The target is a ribonuclease H from Coemansia guatemalensis, possibly a single domain of the full protein. The site is a set of β-strands and their adjoining loops, offering both hydrophobic and charged side chains.

Target sequence: MTIIYVDGSCVNVGTPNAVTAVGVYFGEGDRRNYSGKITGSIRDSNLAELEAVRRALIQLELDKPCDPNHLVIIRTDSQYAIDVVDKFSKAGARCPTSCCGVEYEIANDIVMRVRNLRCQVTLEKVRTNGGNTDHSMAHNLAIAAARA

Starting binder, a 70-residue minibinder: GITIRLFPYKDEEGEEYVAVLIRRPDGSEASEEDREEAIRRARRRIREKGREVESIRVVPSNILRIKLRP

Co-folded model of the target and the binder:
């Protein structure tokens, strides 16, 4: 079983200088940990949280050997991201029109990556705490990237 | 038939859970009947270890999330 903590953050919200970023935390010293700005036009903290889930899957794929008996839990404080992934998992991973937005593009990629993994993936809500929680490590990675 | 695998874990508050992974021989998604059977087997195995189930949540795909009583 693998537990991954994710956070999407936006600094300078509501200004022209808004920056979104992602933190992904597998554990102390894990080479799959990630800290990076979100490229493109995403300036919405909800979309940043959804992007953080996608990035966790990208980082998980660096190890490639997954098996059908392996469970992955992605922990997020974003109920939005959980609800979007659940909706798209049930509806299938396609958009028949070019009017689909950024949310659809990210969510579709998440669902397709989960289907292509041989392990089982589920999302879980975490409560945000002050201090040294593992989710705090993901948050610190996102903030560091947003301010770099 | 199905097989199940139990993964005990704790959340950040120390609450105890068991994730149940349901496997079908062909790898397809579990039916409602499969989920009901998996719940029965998981409750039996949890009880055999002297624990009690507080609640069960079905999550997407072939996974159950079982909260244990303290």
């Amino acid at each position: 079983m693998t537990i991954i903590y994710v956070d999407g953050s936006c600094v300078n919200v509501g200004t022209p200088n808004a920056v979104t970023a992602v933190g992904v935390y597998f554990g102390e010293g894990d080479r799959r940990n990630y800290s990076g700005k979100i490229t493109g036009s995403i300036r919405d903290s909800n979309l940043a949280e959804l992007e953080a889930v996608r990035r966790a899957l990208i980082q998980l794929e660096l190890d490639k050997p997954c098996d059908p008996n392996h469970l992955v839990i992605i922990r997020t404080d974003s109920q939005y991201a959980i609800d979007v992934v659940d909706k798209f998992s049930k509806a299938g991973a396609r958009c028949p029109t070019s009017c689909c937005g950024v949310e659809y593009e990210i969510a579709n990629d998440i669902v397709m990556r989960v289907r292509n993994l041989r392990c089982q993936v589920t999302l879980e809500k975490v409560r945000t705490n002050g201090g040294n929680t593992d989710h705090s490590m993901a948050h610190n990675l996102a903030i560091a990237a947003a301010r770099a | 038939g199905i097989t199940i695998r139990l993964f005990p874990y704790k959340d950040e508050e120390g609450e105890e859970y068991v994730a149940v992974l349901i496997r079908r021989p062909d790898g397809s998604e579990a039916s409602e009947e499969d989920r009901e059977e998996a719940i029965r087997r998981a409750r039996r195995r949890i009880r055999e270890k002297g624990r009690e189930v507080e609640s069960i949540r079905v999550v997407p795909s072939n996974i159950l999330r079982i909260k244990l009583r303290p």

All structures here are predicted, and the outcomes are computed from their interfaces rather than measured. Each design is compared with the parent sequence, the best so far. Mutations are always in the binder.

## Design 1: A19M

A19, on binder strand 2, grazes target L71. Replacing it with methionine is predicted to destabilize the complex. No reliable binding mode emerges, perhaps because the longer side chain lacks room.

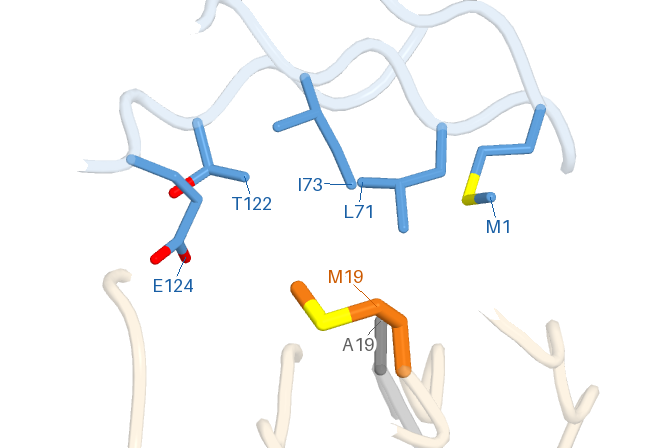
A19M near target L71 and I73, with the old side chain gray, the new one orange and target residues blue. These views use one predicted model apiece and draw its polar contacts as dashes; some don't hold up in repeat predictions, and the text doesn't count them.

## Design 2: E12D+V59A+N62Q

Loop residue E12 rests against target Y5, while V59 (strand 3) and N62 (loop) brush target T122 and Q120, respectively. Predicted stability is essentially unchanged, so the parent stays. D12 makes only glancing contacts, A59 still brushes T122, and Q62 finds no lasting partner. A new hydrogen bond from binder S61 to the target V121 backbone may offset packing lost elsewhere.

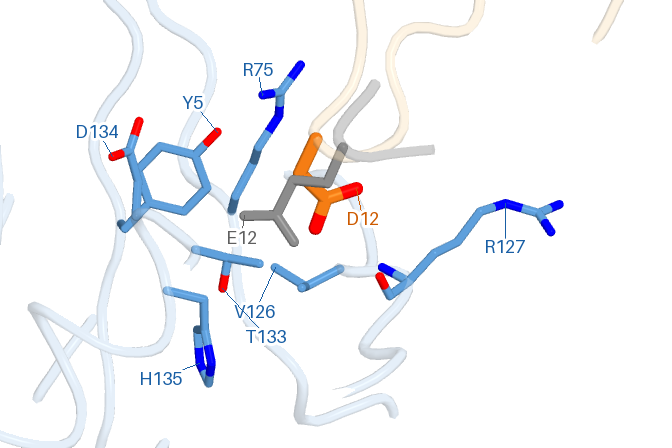
E12D among target Y5, R75, V126 and R127.

## Design 3: F7I+E12D+S31D

F7, on strand 1, lies against target M1 and L71, E12 meets target Y5, and loop residue S31 has no regular partner. The combination is predicted to stabilize the complex and becomes the parent sequence.

I7 keeps only L71, and D31 stays off the target. The shorter D12 sits against target V126 and hydrogen-bonds to target N132. Binder E29 gains a salt bridge to target R115, while binder E13 loses its bridge to target R127. The new polar contacts may help, but E12D also appears in design 2 without a gain, so it cannot take sole credit.

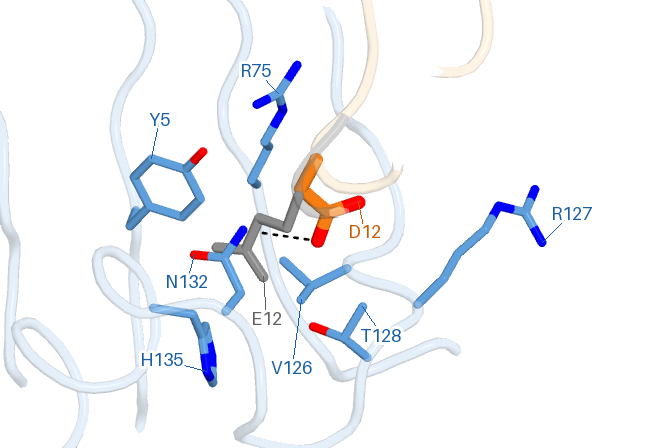
E12D with target V126, R127 and N132.

## Design 4: A19I

A19 still touches target L71 only lightly. Isoleucine here is expected to hurt badly, and the binder cannot be placed with confidence. Although isoleucine generally suits strands, both it and methionine fare worse than alanine, suggesting a tight space.

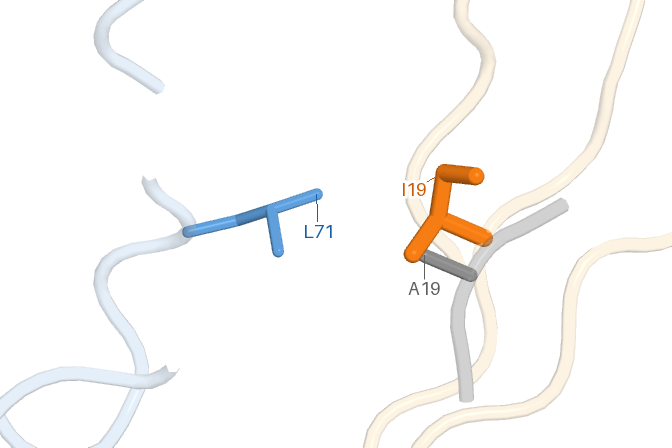
A19I beside target L71.

## Design 5: E29P+V59L+S61D

E29 forms the salt bridge to target R115, V59 skims target T122, and loop residue S61 skims target V114 and Q120. Together these mutations are predicted to destabilize the complex strongly, leaving its geometry uncertain. Losing the bridge, constraining a loop with proline or putting charge near V114 could each contribute.

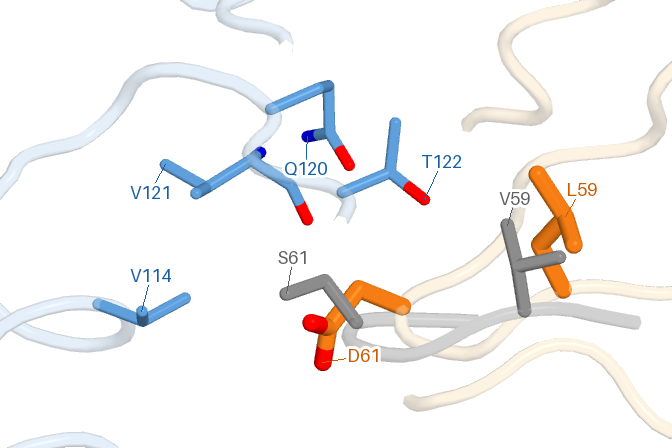
S61D and V59L near target V114, Q120 and T122.

## Design 6: D11E+R23S+R65Y

D11, on strand 1, lightly touches target R75, E124 and R127. R23 leans on target P68, and R65, on strand 4, hydrogen-bonds to the target L123 backbone. A large destabilization is predicted, with no dependable pose. Serine probably cannot reach P68, and tyrosine may not reproduce arginine's hydrogen bond.

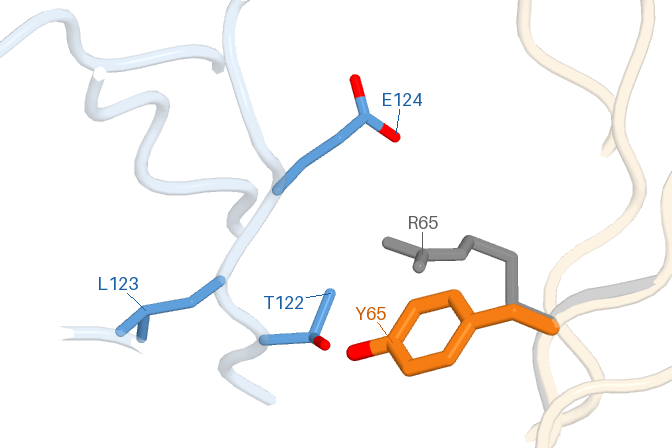
R65Y, overlaid on the parent's pose, beside target T122, L123 and E124.

## Design 7: I7L+Y17W+L21F

I7 contacts target L71. On strand 2, Y17 grazes target R127 and L21 nestles among target N69, L71 and Q120. This set is expected to hurt greatly, and the docking becomes unclear. All the replacements are hydrophobic, so shape is a plausible problem, particularly with the larger rings.

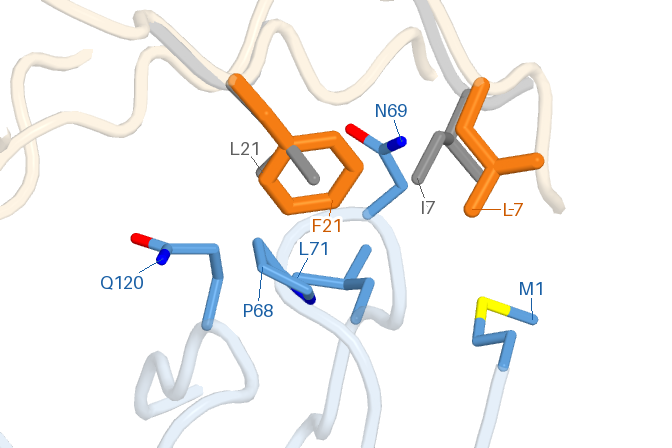
L21F and I7L, overlaid on the parent's pose, near target N69, L71 and Q120.

## Design 8: Y9F+E29S+P60A

Y9, on strand 1, lies against target M1 and I73 and hydrogen-bonds to target E124. E29 pairs with target R115, and P60, on strand 3, skims target D86, S89, V121 and T122. The mutations are expected neither to help nor to hurt, and the parent stays.

The binder adopts a different pose, however. F9, lacking the hydroxyl, meets target M1 and L71, while S29 and A60 graze other parts of the target. The tie therefore does not show that the original contacts are dispensable.

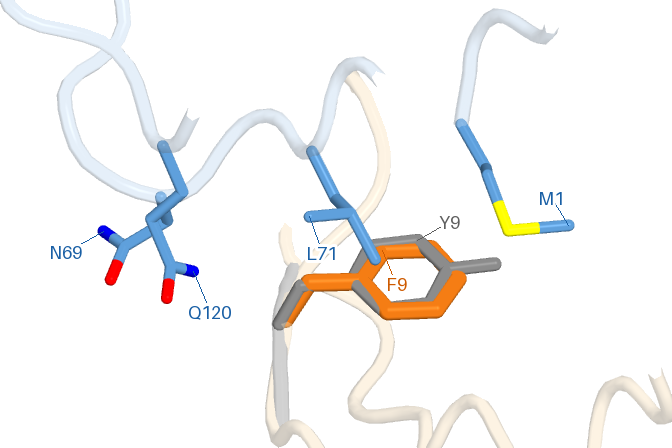
Y9F near target M1 and L71, with the old binder overlaid on the new pose.

## Design 9: I63R

I63, on strand 4, sits against target Q120 and T122. Arginine is predicted to destabilize the complex severely, and no convincing arrangement is found. This lone mutation suggests that the spot suits a compact hydrophobic side chain better than a long, charged one.

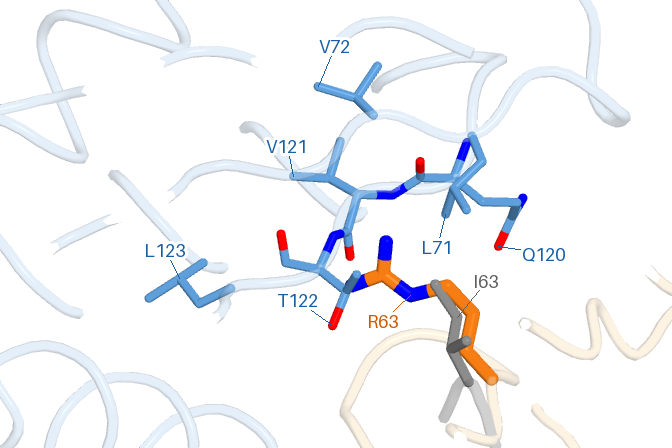
I63R, overlaid on the parent's pose, near target Q120 and T122.

## Design 10: D11F

D11 lies at the edge of target R75, E124 and R127. Phenylalanine is expected to hurt, and the binder's position becomes uncertain. A bulky nonpolar ring is probably a poor substitute for a small acid near these arginines.

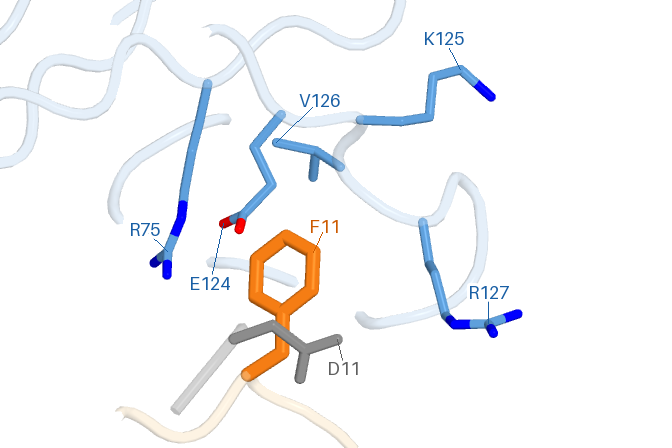
D11F near target R75, E124 and R127.

## Design 11: Y9L+E13Q+I63R

Y9 links target M1, I73 and E124, loop residue E13 rests on target R127, and I63 contacts target Q120 and T122. The prediction is a much less stable complex, without a trustworthy pose. I63R alone does comparable harm, so little can be learned about the other mutations.

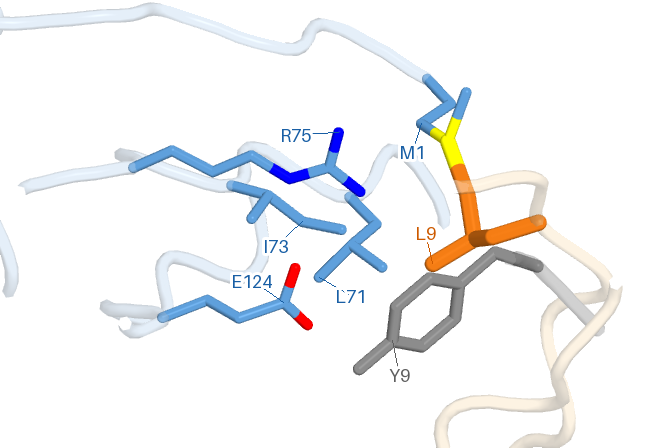
Y9L near target M1, I73 and E124.

## Design 12: R5K+L21K+P60E

R5, on strand 1, contacts target N69. L21 lies against target N69, L71 and Q120, and P60 brushes the surface around target D86. These mutations are expected to hurt substantially, and the binding mode is unresolved. Lysine beside hydrophobic L71 and glutamate near acidic D86 are both plausible causes.

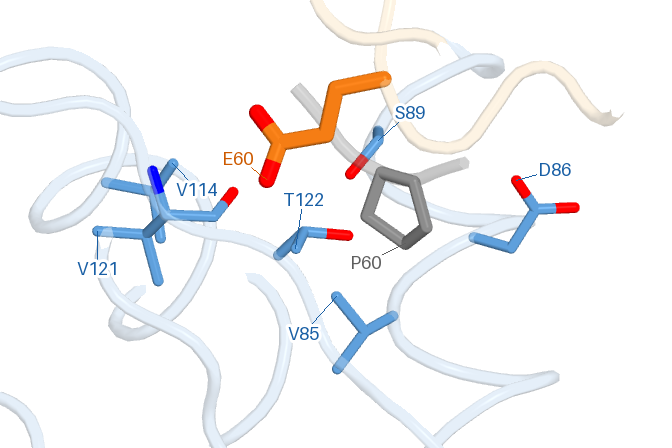
P60E, overlaid on the parent's pose, near target D86, S89 and T122.

## Design 13: R5K+D11E+L21M

R5 and L21 share target N69, and D11 lightly touches the charged patch around target R127. Though conservative, the set is predicted to destabilize the complex sharply. With no reliable structure, the contacts offer no explanation, but preserving charge and hydrophobicity appears insufficient.

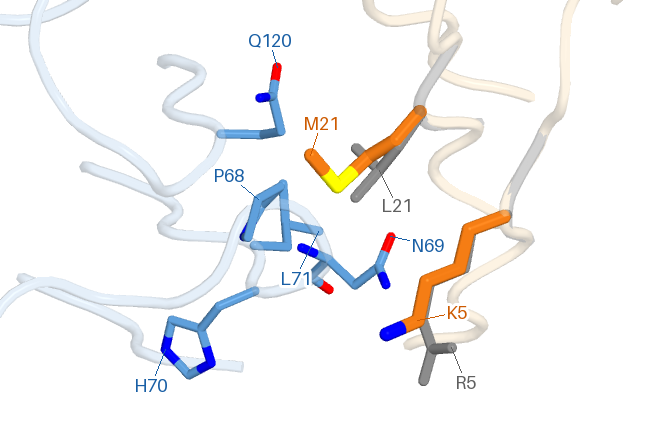
L21M and R5K, overlaid on the parent's pose, near target N69, L71 and Q120.

## Design 14: P60M

P60 makes only slight contact with target D86, S89, V121 and T122. Methionine is expected to help, and this design becomes the parent sequence.

M60 settles against T122. Farther away, binder D12 now contacts target R127 and hydrogen-bonds to its backbone, and binder E13 regains its salt bridge to that arginine. Replacing proline restores a backbone NH and frees the strand, which may let the whole binder seat better.

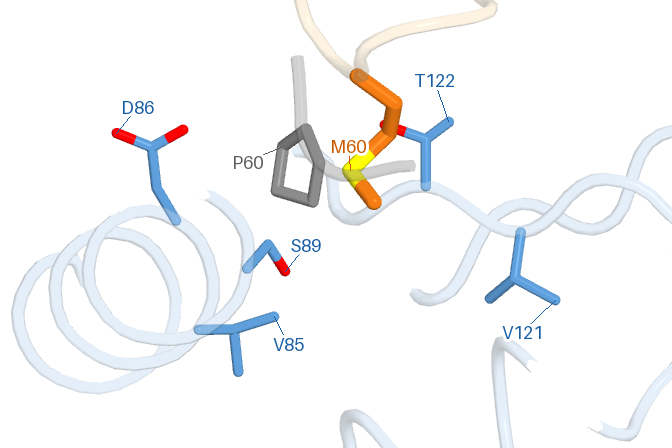
P60M beside target V121 and T122.

## Design 15: D12Y+L21Y+I63M

D12 hydrogen-bonds to target N132 and the R127 backbone. L21 touches target N69, L71 and Q120, and I63 also meets Q120. A large loss of stability is predicted, and no clear pose remains. The tyrosines may crowd the interface, and Y12 gives up the carboxylate that suits this polar loop.

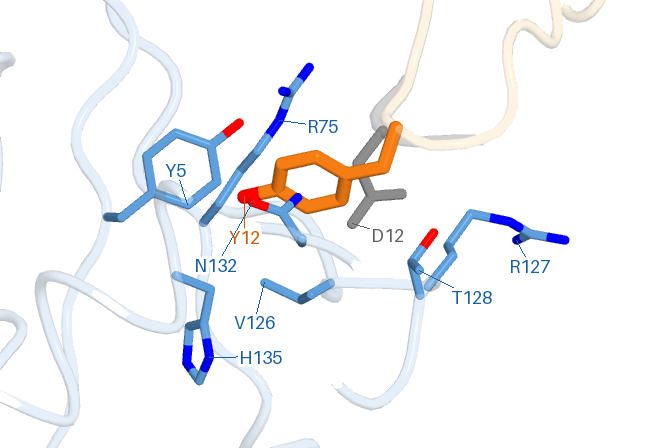
D12Y, overlaid on the parent's pose, near target R127 and N132.

## Design 16: R5Q+D12E+I63V

R5 contacts target N69, D12 engages target R127 and N132, and I63 rests on target Q120. The combination is expected to hurt considerably, leaving the binder's placement in doubt. Earlier designs dock with glutamate at position 12, so the cause may lie in the shorter Q5 and V63, or in the combination.

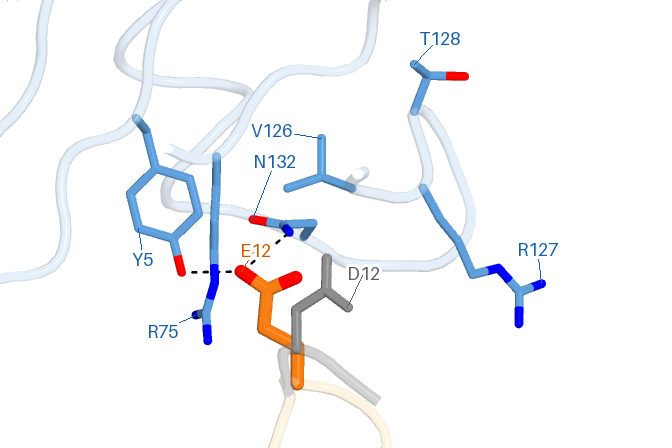
D12E near target V126, R127 and N132.

## Design 17: D11E+R23Q+E29D

In this parent, D11 forms a salt bridge with target R127, R23 lies against target P68, and E29 only grazes target R115. The mutations are predicted to destabilize the complex greatly, and no credible pose results. Every design containing D11E fares badly, hinting that the acid's length matters, although it is never tested alone.

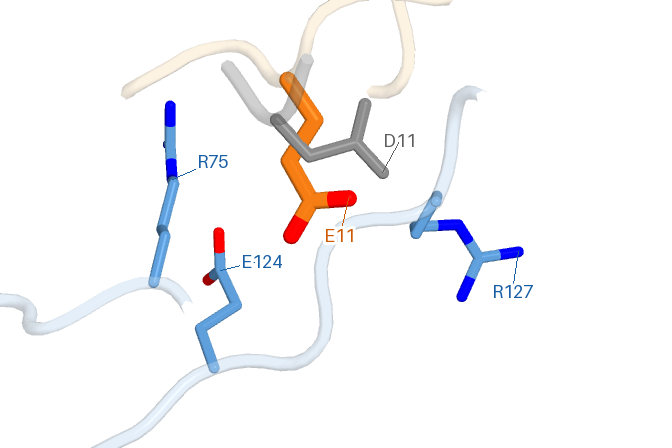
D11E, overlaid on the parent's pose, near target R75, E124 and R127.

## Design 18: E13V+L21I+N62Q

E13 lies along target R127 and forms a salt bridge with it. L21 contacts target N69, L71 and Q120, while N62 just reaches Q120. This set is predicted to stabilize the complex strongly and is carried forward.

V13 sits against target R127 and T128, and binder E15 takes over the salt bridge. I21 keeps N69 and Q120, and its β-branched shape may suit the strand. The longer Q62 hydrogen-bonds to Q120, which it does not do in design 2. Binder M60 loses its packing with target T122. The gain may come from extra packing and hydrogen bonding, but no mutation is isolated.

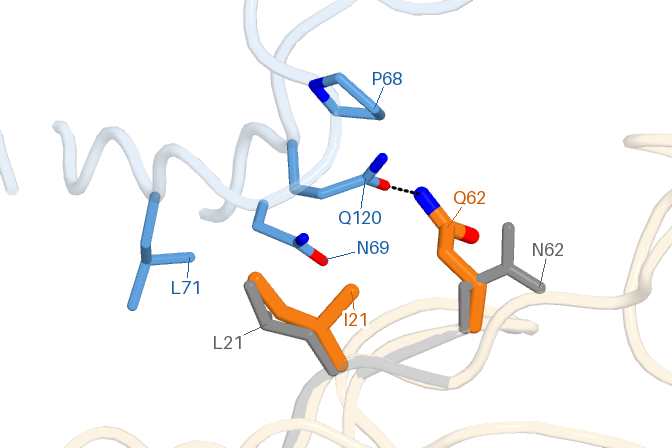
L21I and N62Q near target N69, L71 and Q120.

## The final design

Design 18 is the best overall, with a confidently modelled interface and a complex predicted to be far more stable than the starting one. It carries F7I+E12D+E13V+L21I+S31D+P60M+N62Q.

Final sequence: GITIRLIPYKDDVGEEYVAVIIRRPDGSEADEEDREEAIRRARRRIREKGREVESIRVVMSQILRIKLRP

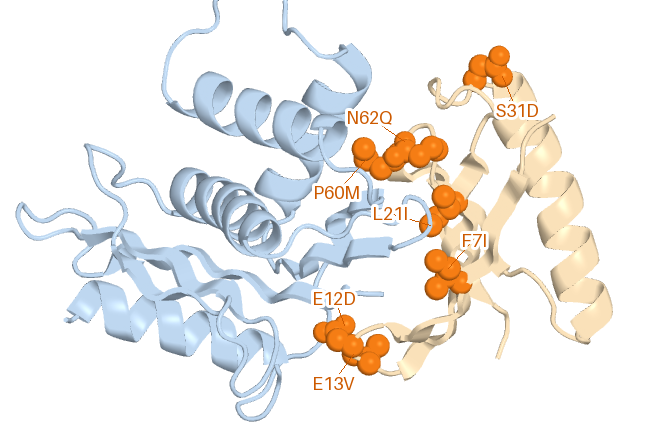
The final complex, with the target pale blue, the binder pale orange and side chains that differ from the start as orange spheres.

## What the target wants

At the target loop around R127, the predictions favor acids beside a small hydrophobic residue. Binder D11 and E15 pair with the arginine, D12 hydrogen-bonds to its backbone, and V13 covers R127 and T128.

On the target strands, they favor compact hydrophobic side chains and well-placed polar groups. Binder I7 meets target L71, while binder I21, I63 and Q62 gather around target Q120, with Q62 supplying a hydrogen bond. Binder Y9 offers its ring to target M1 and I73 and its hydroxyl to target E124. Binder R5, R23 and R65 reach target N69, P68 and the L123 backbone, respectively. At binder position 60, methionine is preferred to proline, even though its direct packing does not persist.

Single mutations argue against enlarging binder A19, or placing phenylalanine at 11 or arginine at 63. Combined mutations give weaker warnings against aromatic or charged residues at 21, glutamate at 11, and replacing the arginines at 5, 23 and 65.